The target is a type II toxin-antitoxin system RelE/ParE family toxin from Flavobacteriaceae.

Target sequence: MIVFQRNVIEEFDDLVFSLYTQDYFYSLMAAEVYVDKIIDFIKTKIVTFPSKKSPKMLQTYGSRYIFYKANKRTTWFIFFENYNQNYLITKIINNHIGDSKYLNEDI

Starting binder sequence: QKSRRRREQERLNKEFFDQLLEEAREASGSPDADFLSPDEKVTLIIAWFKEQGEEVSPHMVEFLEDTANQ

The predicted pose of the binder on its target:
Amino acid sequence: MIVFQRNVIEEFDDLVFSLYTQDYFYSLMAAEVYVDKIIDFIKTKIVTFPSKKSPKMLQTYGSRYIFYKANKRTTWFIFFENYNQNYLITKIINNHIGDSKYLNEDI
Amino acid sequence: QKSRRRREQERLNKEFFDQLLEEAREASGSPDADFLSPDEKVTLIIAWFKEQGEEVSPHMVEFLEDTANQ
């Protein structure tokens, strides 16, 4: 199963609101679709997408991560814990924040 | 829209929690879930993970506590 920590669920809702109020999208629906694509990527790809070990300085975000290229300018890094067939999503960040400098966008 | 996404994820989190609790109860012979407090449920699941040889991350502990109390 793929499940989301409460803080991640809240971060998705905050992201929708932020994208709309900062005029990245003309409608709240368009911002919702953008965030839903991130969630859909996680749910469909996390089992098979090559994950990487989180660097030591970011281990508190989660032990492993994957990446999702939303567009040419924005990459999302999705941190998680893996317990056999189960995945707990623990944090999301993008490439525009400083902690992303320790992360890799290549397979 | 916001409350729908949150409600759906909370439902899935509860489903996962209840599945882990059933596995933990079966392995230990513990009482029916109706007789366990939230704290007892979380303790039972953590003990079951440790018996499987799993390291239980702080993220998993927080998830179990949040879900048991939702």
């Amino acid at each position: 199963m793929i499940v989301f920590q409460r803080n991640v669920i809240e971060e998705f809702d905050d992201l929708v609101f932020s994208l709309y109020t900062q005029d990245y999208f003309y409608s709240l629906m368009a911002a919702e679709v953008y965030v839903d694509k991130i969630i859909d990527f996680i749910k469909t790809k996390i089992v098979t997408f090559p994950s990487k070990k989180s660097p030591k300085m970011l281990q508190t975000y989660g032990s492993r991560y994957i990446f999702y290229k939303a567009n040419k300018r924005t990459t999302w890094f999705i941190f998680f814990e893996n317990y056999n067939q189960n995945y707990l999503i623990t944090k999301i960040i993008n490439n525009h924040i400083g902690d992303s400098k320790y992360l890799n966008e290549d397979i | 829209q916001k409350s729908r996404r949150r409600r759906e994820q909370e439902r899935l989190n509860k489903e996962f929690f209840d599945q882990l609790l059933e596995e933990a109860r079966e392995a230990s012979g513990s009482p029916d879930a109706d007789f366990l407090s939230p704290d007892e449920k979380v303790t039972l699941i953590i003990a079951w993970f440790k018996e499987q040889g799993e390291e239980v991350s702080p993220h998993m502990v927080e998830f179990l506590e949040d879900t048991a109390n939702q």

Every structure and outcome described here comes from computation, and no affinity has been measured.

The first mutant combines Arg5Met and Val56Met. Arg5, in the binder's first helix, forms salt bridges with the target's Asp13, Glu32 and Asp36, while loop residue Val56 only grazes target Tyr83. With these substitutions, predicted affinity falls sharply. Met5 lies against the target's Phe12, Asp13 and Ile39, and Met56 stays marginal. The likely cost is leaving an acidic patch without its positive partner, so the starting design stands.

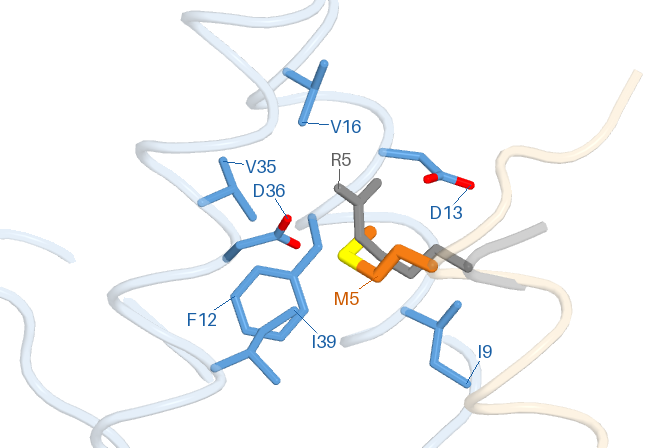
Arg5Met near target Asp13, Asp36 and Ile39, with the old side chain gray, the new one orange and target residues blue. Each close-up shows one of several predicted models, with close polar atoms joined by dashes; only those that persist from model to model count as bonds in the text.

Next come Phe16Leu, Glu26Lys and His59Asn. In the first helix, Phe16 covers the target's Met1, Val3 and Asn86, and Glu26 has no steady partner. His59, in the third helix, hydrogen-bonds to target Gln5 and the Thr60 backbone. The substitutions strengthen predicted binding, and all are carried forward. Leu16 covers the same patch and Lys26 stays free. Asn59 keeps the Thr60 bond, holds Gln5 through its own backbone and adds a bond to target Glu81. A compact amide may suit this polar site, though its contribution isn't isolated.

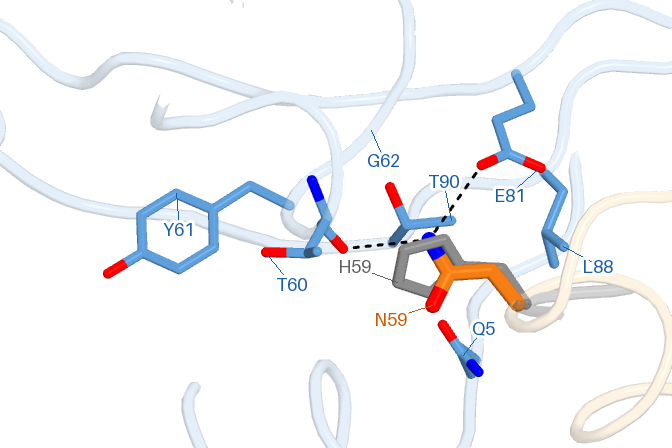
His59Asn among target Gln5, Thr60, Glu81 and Thr90.

Gln9Ser, Leu12Met and Phe49Leu follow. Binder Gln9 rests on the target's Phe4 and Ile9, Leu12 brushes Met1 and Val3, and Phe49, in the second helix, meets Tyr83. Compared with the best design so far, this mutant gives tighter predicted binding and takes its place. Ser9 hydrogen-bonds to the Phe4 backbone, Met12 remains peripheral and Leu49 lets go of the target. Binder Arg4 also gains a salt bridge to target Asp36. The new polar contacts may outweigh the lost packing.

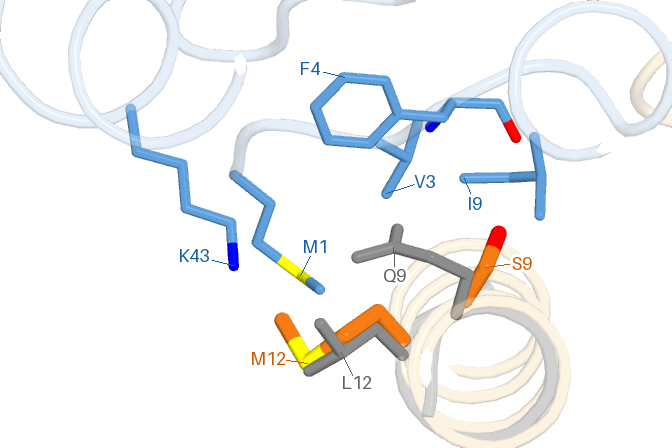
Gln9Ser and Leu12Met beside target Met1, Val3, Phe4 and Ile9.

The next mutant carries Glu55Tyr, Val56Met and Phe63Leu. Binder loop residues Glu55 and Val56 skim target Tyr83, while Phe63, in the third helix, spans the target's Val3 and Leu88. My read of the prediction is a large loss in affinity, and nothing is kept. Tyr55 gains a backbone hydrogen bond to Tyr83, but Met56 has no steady contact and Leu63 reaches only Leu88. I suspect leucine is too short to bridge this hydrophobic patch, although the loop substitutions may also cost something.

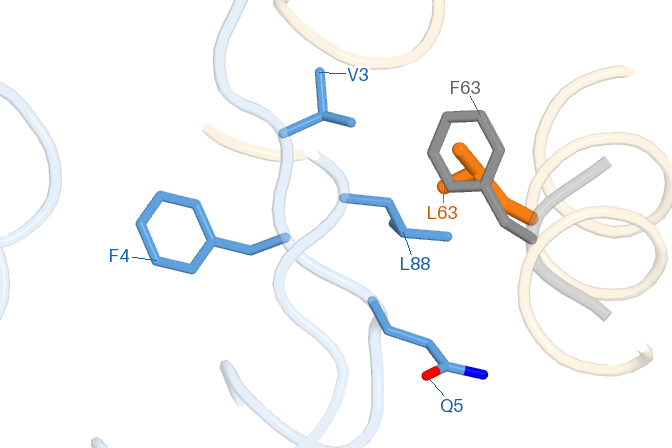
Phe63Leu over target Val3 and Leu88.

Met12Glu comes with Thr67Val. Binder Met12 sits at the fringe of the target's Met1 and Val3, and Thr67 has no steady contact. Predicted affinity holds steady, and neither is adopted. Glu12 forms a salt bridge with target Lys43, while Val67 stays free. An ion pair at the edge of an interface often barely repays the cost of displacing water, which may be the case here.

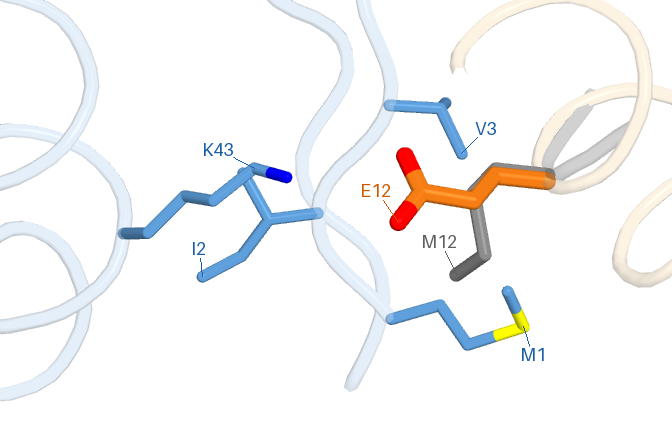
Met12Glu near target Met1, Val3 and Lys43.

Asp32Ser and Ser57Met both lie in binder loops. Asp32 has no steady partner, whereas Ser57 hydrogen-bonds to target Tyr83 through both side chain and backbone. The pair strengthens modelled binding and becomes the best design so far. Met57 keeps the backbone bond and lays its side chain along target Glu81. Nearby, binder Glu55 gains a backbone bond to Tyr83 and Met60 regains target Leu88, though Asn59 loses its Glu81 bond. Better seating of the loop is plausible, but Ser32, still without contacts, could help indirectly.

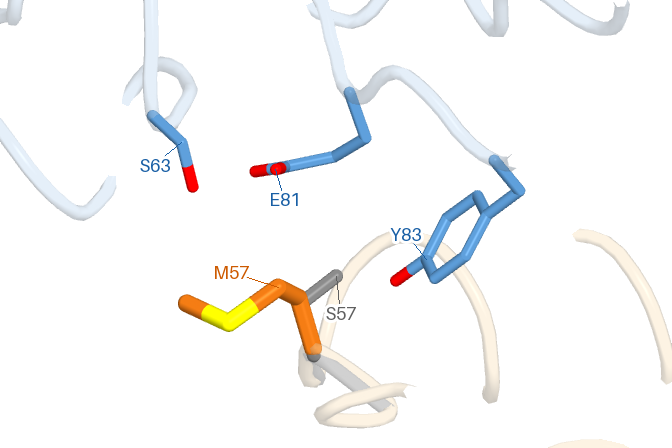
Ser57Met beside target Ser63, Glu81 and Tyr83.

Arg5Asn is paired with Met60Phe. Binder Arg5 still engages the target's Asp13, Glu32 and Asp36, and Met60 sits against Tyr83 and Leu88. Against the best design so far, the pair produces much looser predicted binding and is dropped. Phe60 keeps the same partners, but Asn5 hardly reaches the target. As with methionine at this position, losing the charge looks like the main problem.

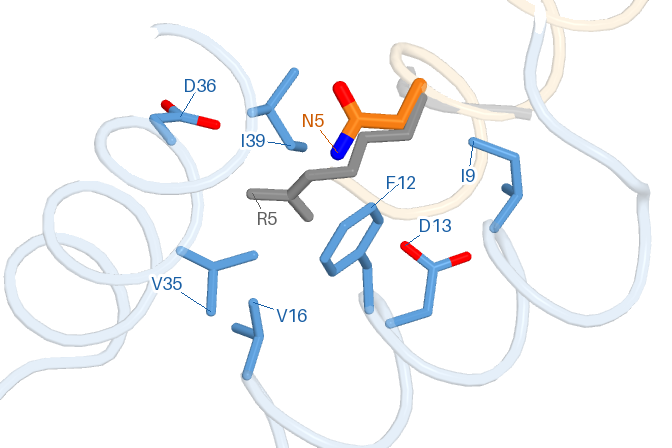
Arg5Asn facing target Ile9, Asp13, Asp36 and Ile39.

Then come Ser3Gly, Glu55Asp and Val56Leu. Near the binder's N-terminus, Ser3 hydrogen-bonds to target Asp13; the Glu55 backbone bonds to target Tyr83, which Val56 grazes. The prediction points to a loss in affinity, so none is retained. All of the new residues lack steady target contacts. Glycine has no hydroxyl to offer Asp13, and the altered loop may sit differently against Tyr83.

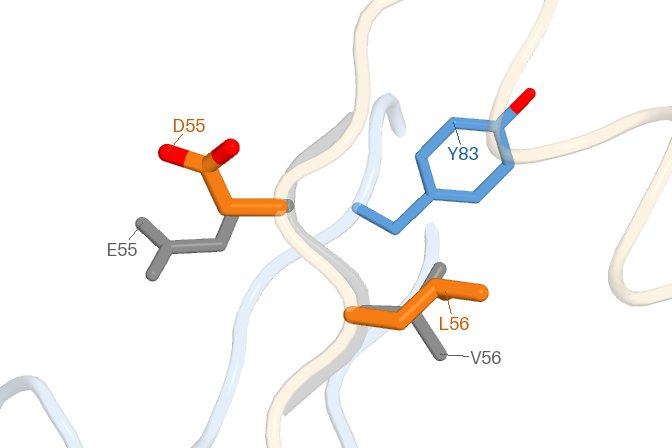
Glu55Asp and Val56Leu next to target Tyr83.

Ser3Ala, Arg5Lys and Asn59His are tried together. Binder Ser3 and Arg5 hold the acidic patch, while Asn59 contacts the target's Gln5, Thr60 and Thr90. Predicted affinity falls steeply, and the mutant is set aside. His59 keeps those partners and adds a bond to the target's Tyr61 backbone. Ala3, however, loses Asp13, Lys5 pairs only with Asp36, and binder Arg4 loses its bridge to Asp36. Charge alone seems insufficient: arginine's broad guanidinium can probably span carboxylates that lysine's amine cannot.

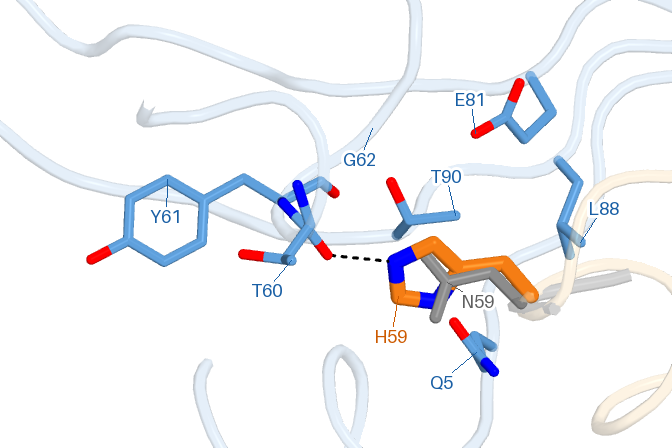
Asn59His among target Gln5, Thr60, Tyr61 and Thr90.

Another mutant joins Ser3Gly to Gln19Lys and Phe63Met. Binder Ser3 bonds to target Asp13, Gln19 just reaches Met1, and Phe63 covers Val3 and Leu88. The substitutions weaken predicted binding and are not kept. Lys19 settles against Met1, but Gly3 loses Asp13 and Met63, like leucine before it, retains only Leu88. Either loss could account for the result.

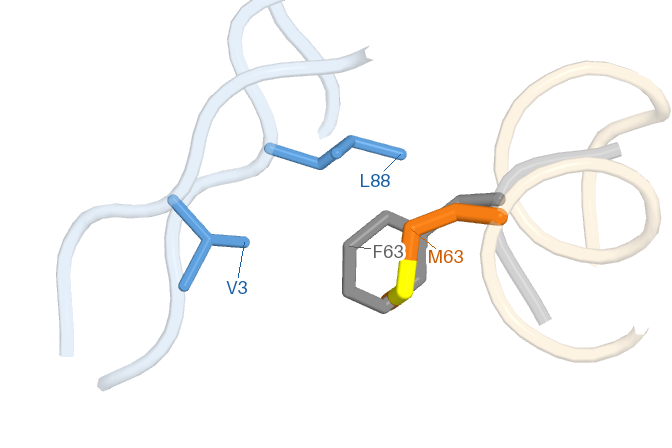
Phe63Met over target Val3 and Leu88.

Next are Asn13Tyr, Leu16Ser and Glu55Tyr. Binder Asn13 hydrogen-bonds to the backbone of target Phe4, Leu16 covers Met1, Val3 and Asn86, and the Glu55 backbone holds Tyr83. Relative to the best design so far, modelled binding is far looser, and the mutant is discarded. Tyr13 contacts Val3 and bonds to the target backbone at Phe4 and Arg6. Ser16 bonds to Asn86 but leaves Val3, Tyr55 loses its backbone bond, and binder Asn59 loses Gln5 and Thr60. The bulky Tyr13 may shift the binder, while serine is probably poor cover for a hydrophobic patch.

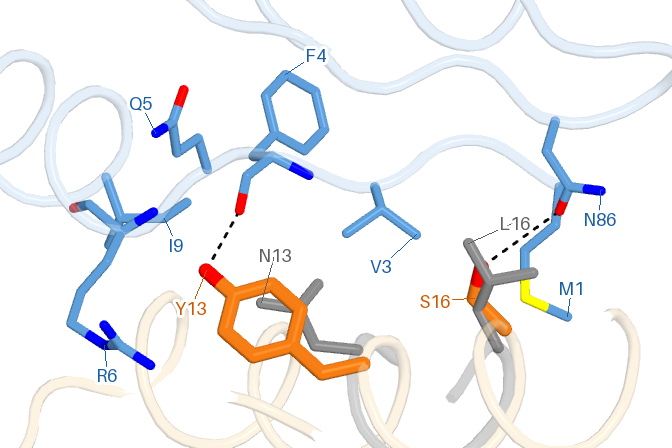
Asn13Tyr and Leu16Ser along target Met1, Val3, Phe4, Arg6 and Asn86.

Glu8Gln, Leu16Asn and Met57Asn follow. Binder Glu8 forms a salt bridge with target Lys43, Leu16 lies on the Met1 and Val3 patch, and Met57 contacts Glu81 and Tyr83. I read the prediction as a loss in affinity, so the best design so far stays. Asn16 hydrogen-bonds to the target's Tyr83 and Asn86, and Asn57 to Ser63 and Glu81. But the Lys43 bridge goes, as do the loop's backbone bonds to Tyr83. The new bonds apparently don't compensate for those losses and for placing an amide on nonpolar surface.

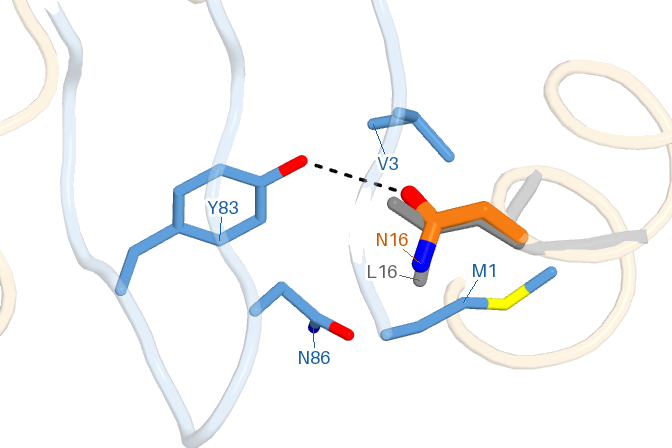
Leu16Asn beside target Met1, Val3, Tyr83 and Asn86.

Arg6Leu, Glu15Asp and Leu16Ile all sit in the binder's first helix. Its Arg6 brushes the target's Arg6 and Ile9, while Glu15 and Leu16 both lie against target Met1. Predicted affinity drops a long way, and none is carried forward. Leu6 makes firmer contact and Ile16 keeps leucine's partners; only the shorter Asp15 loses touch. The contacts don't explain so large a fall, though aspartate and isoleucine are both less comfortable in helices than the residues they replace.

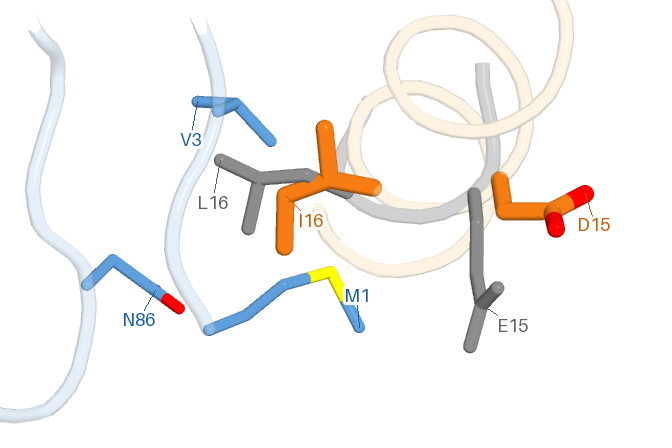
Leu16Ile and Glu15Asp near target Met1, Val3 and Asn86.

Gln19Ile is combined with Met57Leu and Asn59Tyr. Binder Gln19 grazes target Met1, Met57 lies against Glu81 and Tyr83, and Asn59 nestles among Gln5, Thr60 and Thr90. The combination greatly weakens predicted binding and is not adopted. The model cannot place this binder with confidence, so there are no new contacts to interpret. Tyrosine may be too large for a site that accepts asparagine and histidine, but that is conjecture.

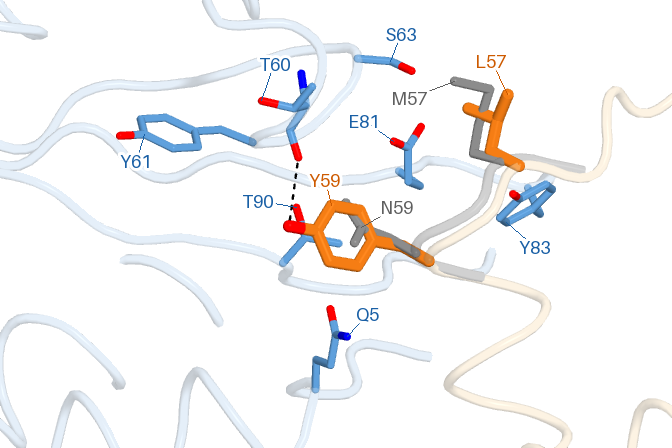
Asn59Tyr and Met57Leu with target Gln5, Thr60, Glu81, Tyr83 and Thr90.

Glu54Asp, Glu55Leu and Val56Ala rewrite the binder loop around target Tyr83, which Glu54 leans on, Glu55 bonds through its backbone and Val56 skims. Compared with the best design so far, the mutant gives looser predicted binding and is left behind. Asp54 and Ala56 make only glancing contacts, Leu55 makes no steady one, and binder Met57 loses Glu81 and Tyr83. The binder's Trp48, Leu49 and Gln52 meet Tyr83 instead, suggesting a rearrangement that replaces the backbone bonds with less useful packing.

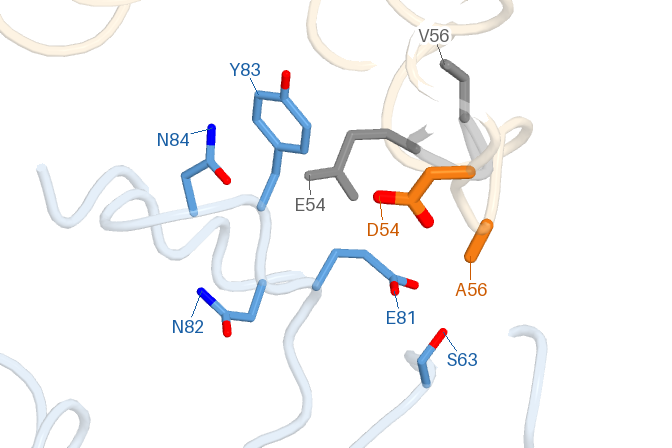
Glu54Asp and Val56Ala near target Ser63, Glu81 and Tyr83.

Leu20Trp comes with Glu54Ser. Binder Leu20, in the first helix, just reaches target Asn86, and Glu54 rests on Tyr83. My read is probably no real difference in predicted affinity, and neither is kept. Trp20 contacts both Tyr83 and Asn86, and Ser54 still meets Tyr83. Position 54 seems not to need its charge, and extra bulk at 20 brings no evident gain, unless the effects cancel.

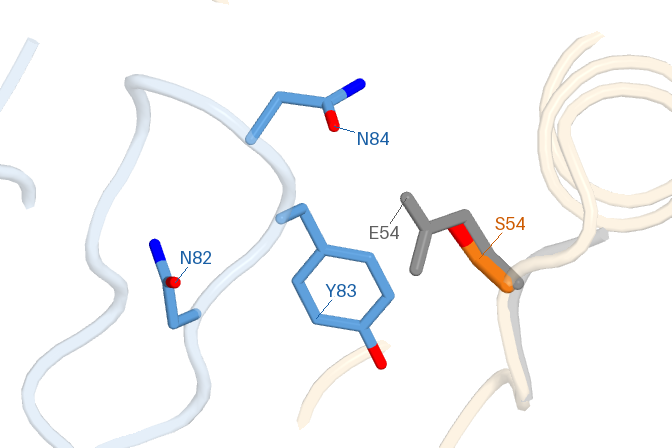
Glu54Ser beside target Asn82, Tyr83 and Asn84.

Asn13Gly, Leu16Val and Phe63Tyr all face the target's N-terminal strand. Binder Asn13 bonds to the Phe4 backbone, and Leu16 and Phe63 both contact Val3. With these substitutions predicted affinity falls, and they are not retained. Val16 and Tyr63 keep their predecessors' partners, but Gly13 gives up the backbone bond. That loss, along with glycine's tendency to loosen a helix, is the likeliest explanation.

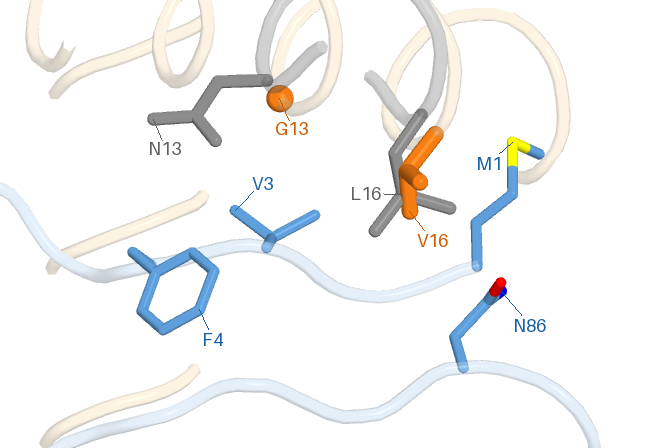
Leu16Val and Asn13Gly along target Met1, Val3, Phe4 and Asn86.

The best design overall is therefore the one completed by Asp32Ser and Ser57Met, which also carries Gln9Ser, Leu12Met, Phe16Leu, Glu26Lys, Phe49Leu and His59Asn. It is predicted to bind far better than the starting design, with a confidently modelled interface.

Final binder sequence: QKSRRRRESERMNKELFDQLLEEARKASGSPSADFLSPDEKVTLIIAWLKEQGEEVMPNMVEFLEDTANQ

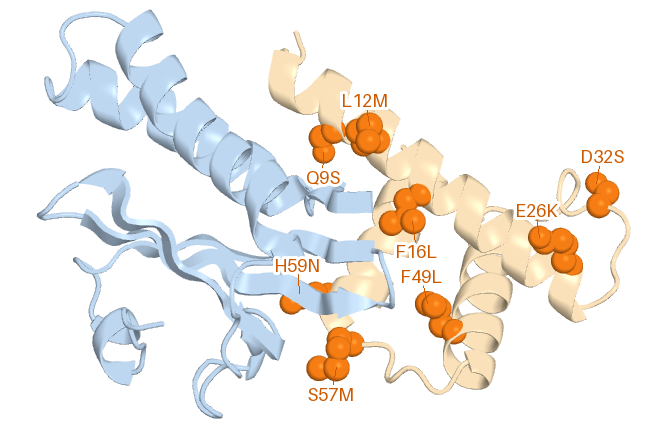
The final complex, with the target pale blue, the binder pale orange and side chains that differ from the start as orange spheres.

Because the substitutions came in groups, the preferences at single positions are inferences. The predictions most consistently favor arginine at binder position 5, facing the target's Asp13, Glu32 and Asp36, supported by Ser3 and Arg4. Nearby, binder Glu8 and Asp66 pair with the target's Lys43 and Arg6. Along the target's N-terminal strand, they favor asparagine at 13 for the Phe4 backbone, a small polar residue at 9, leucine at 16 and glutamate at 15 against Met1, and phenylalanine at 63 spanning Val3 and Leu88. Around target Tyr83, they favor a loop that hydrogen-bonds through its backbone at 55 and 57, with methionines at 57 and 60, followed by a compact polar residue at 59 for Gln5 and Thr60.

The things to avoid are replacing Arg5, even with lysine, removing the Ser3 hydroxyl, putting polar or beta-branched residues at 16, giving up the ring at 63, and disturbing the loop at 55 and 56. Added contacts at peripheral positions such as 12 and 20 bring no predicted gain in the combinations tried.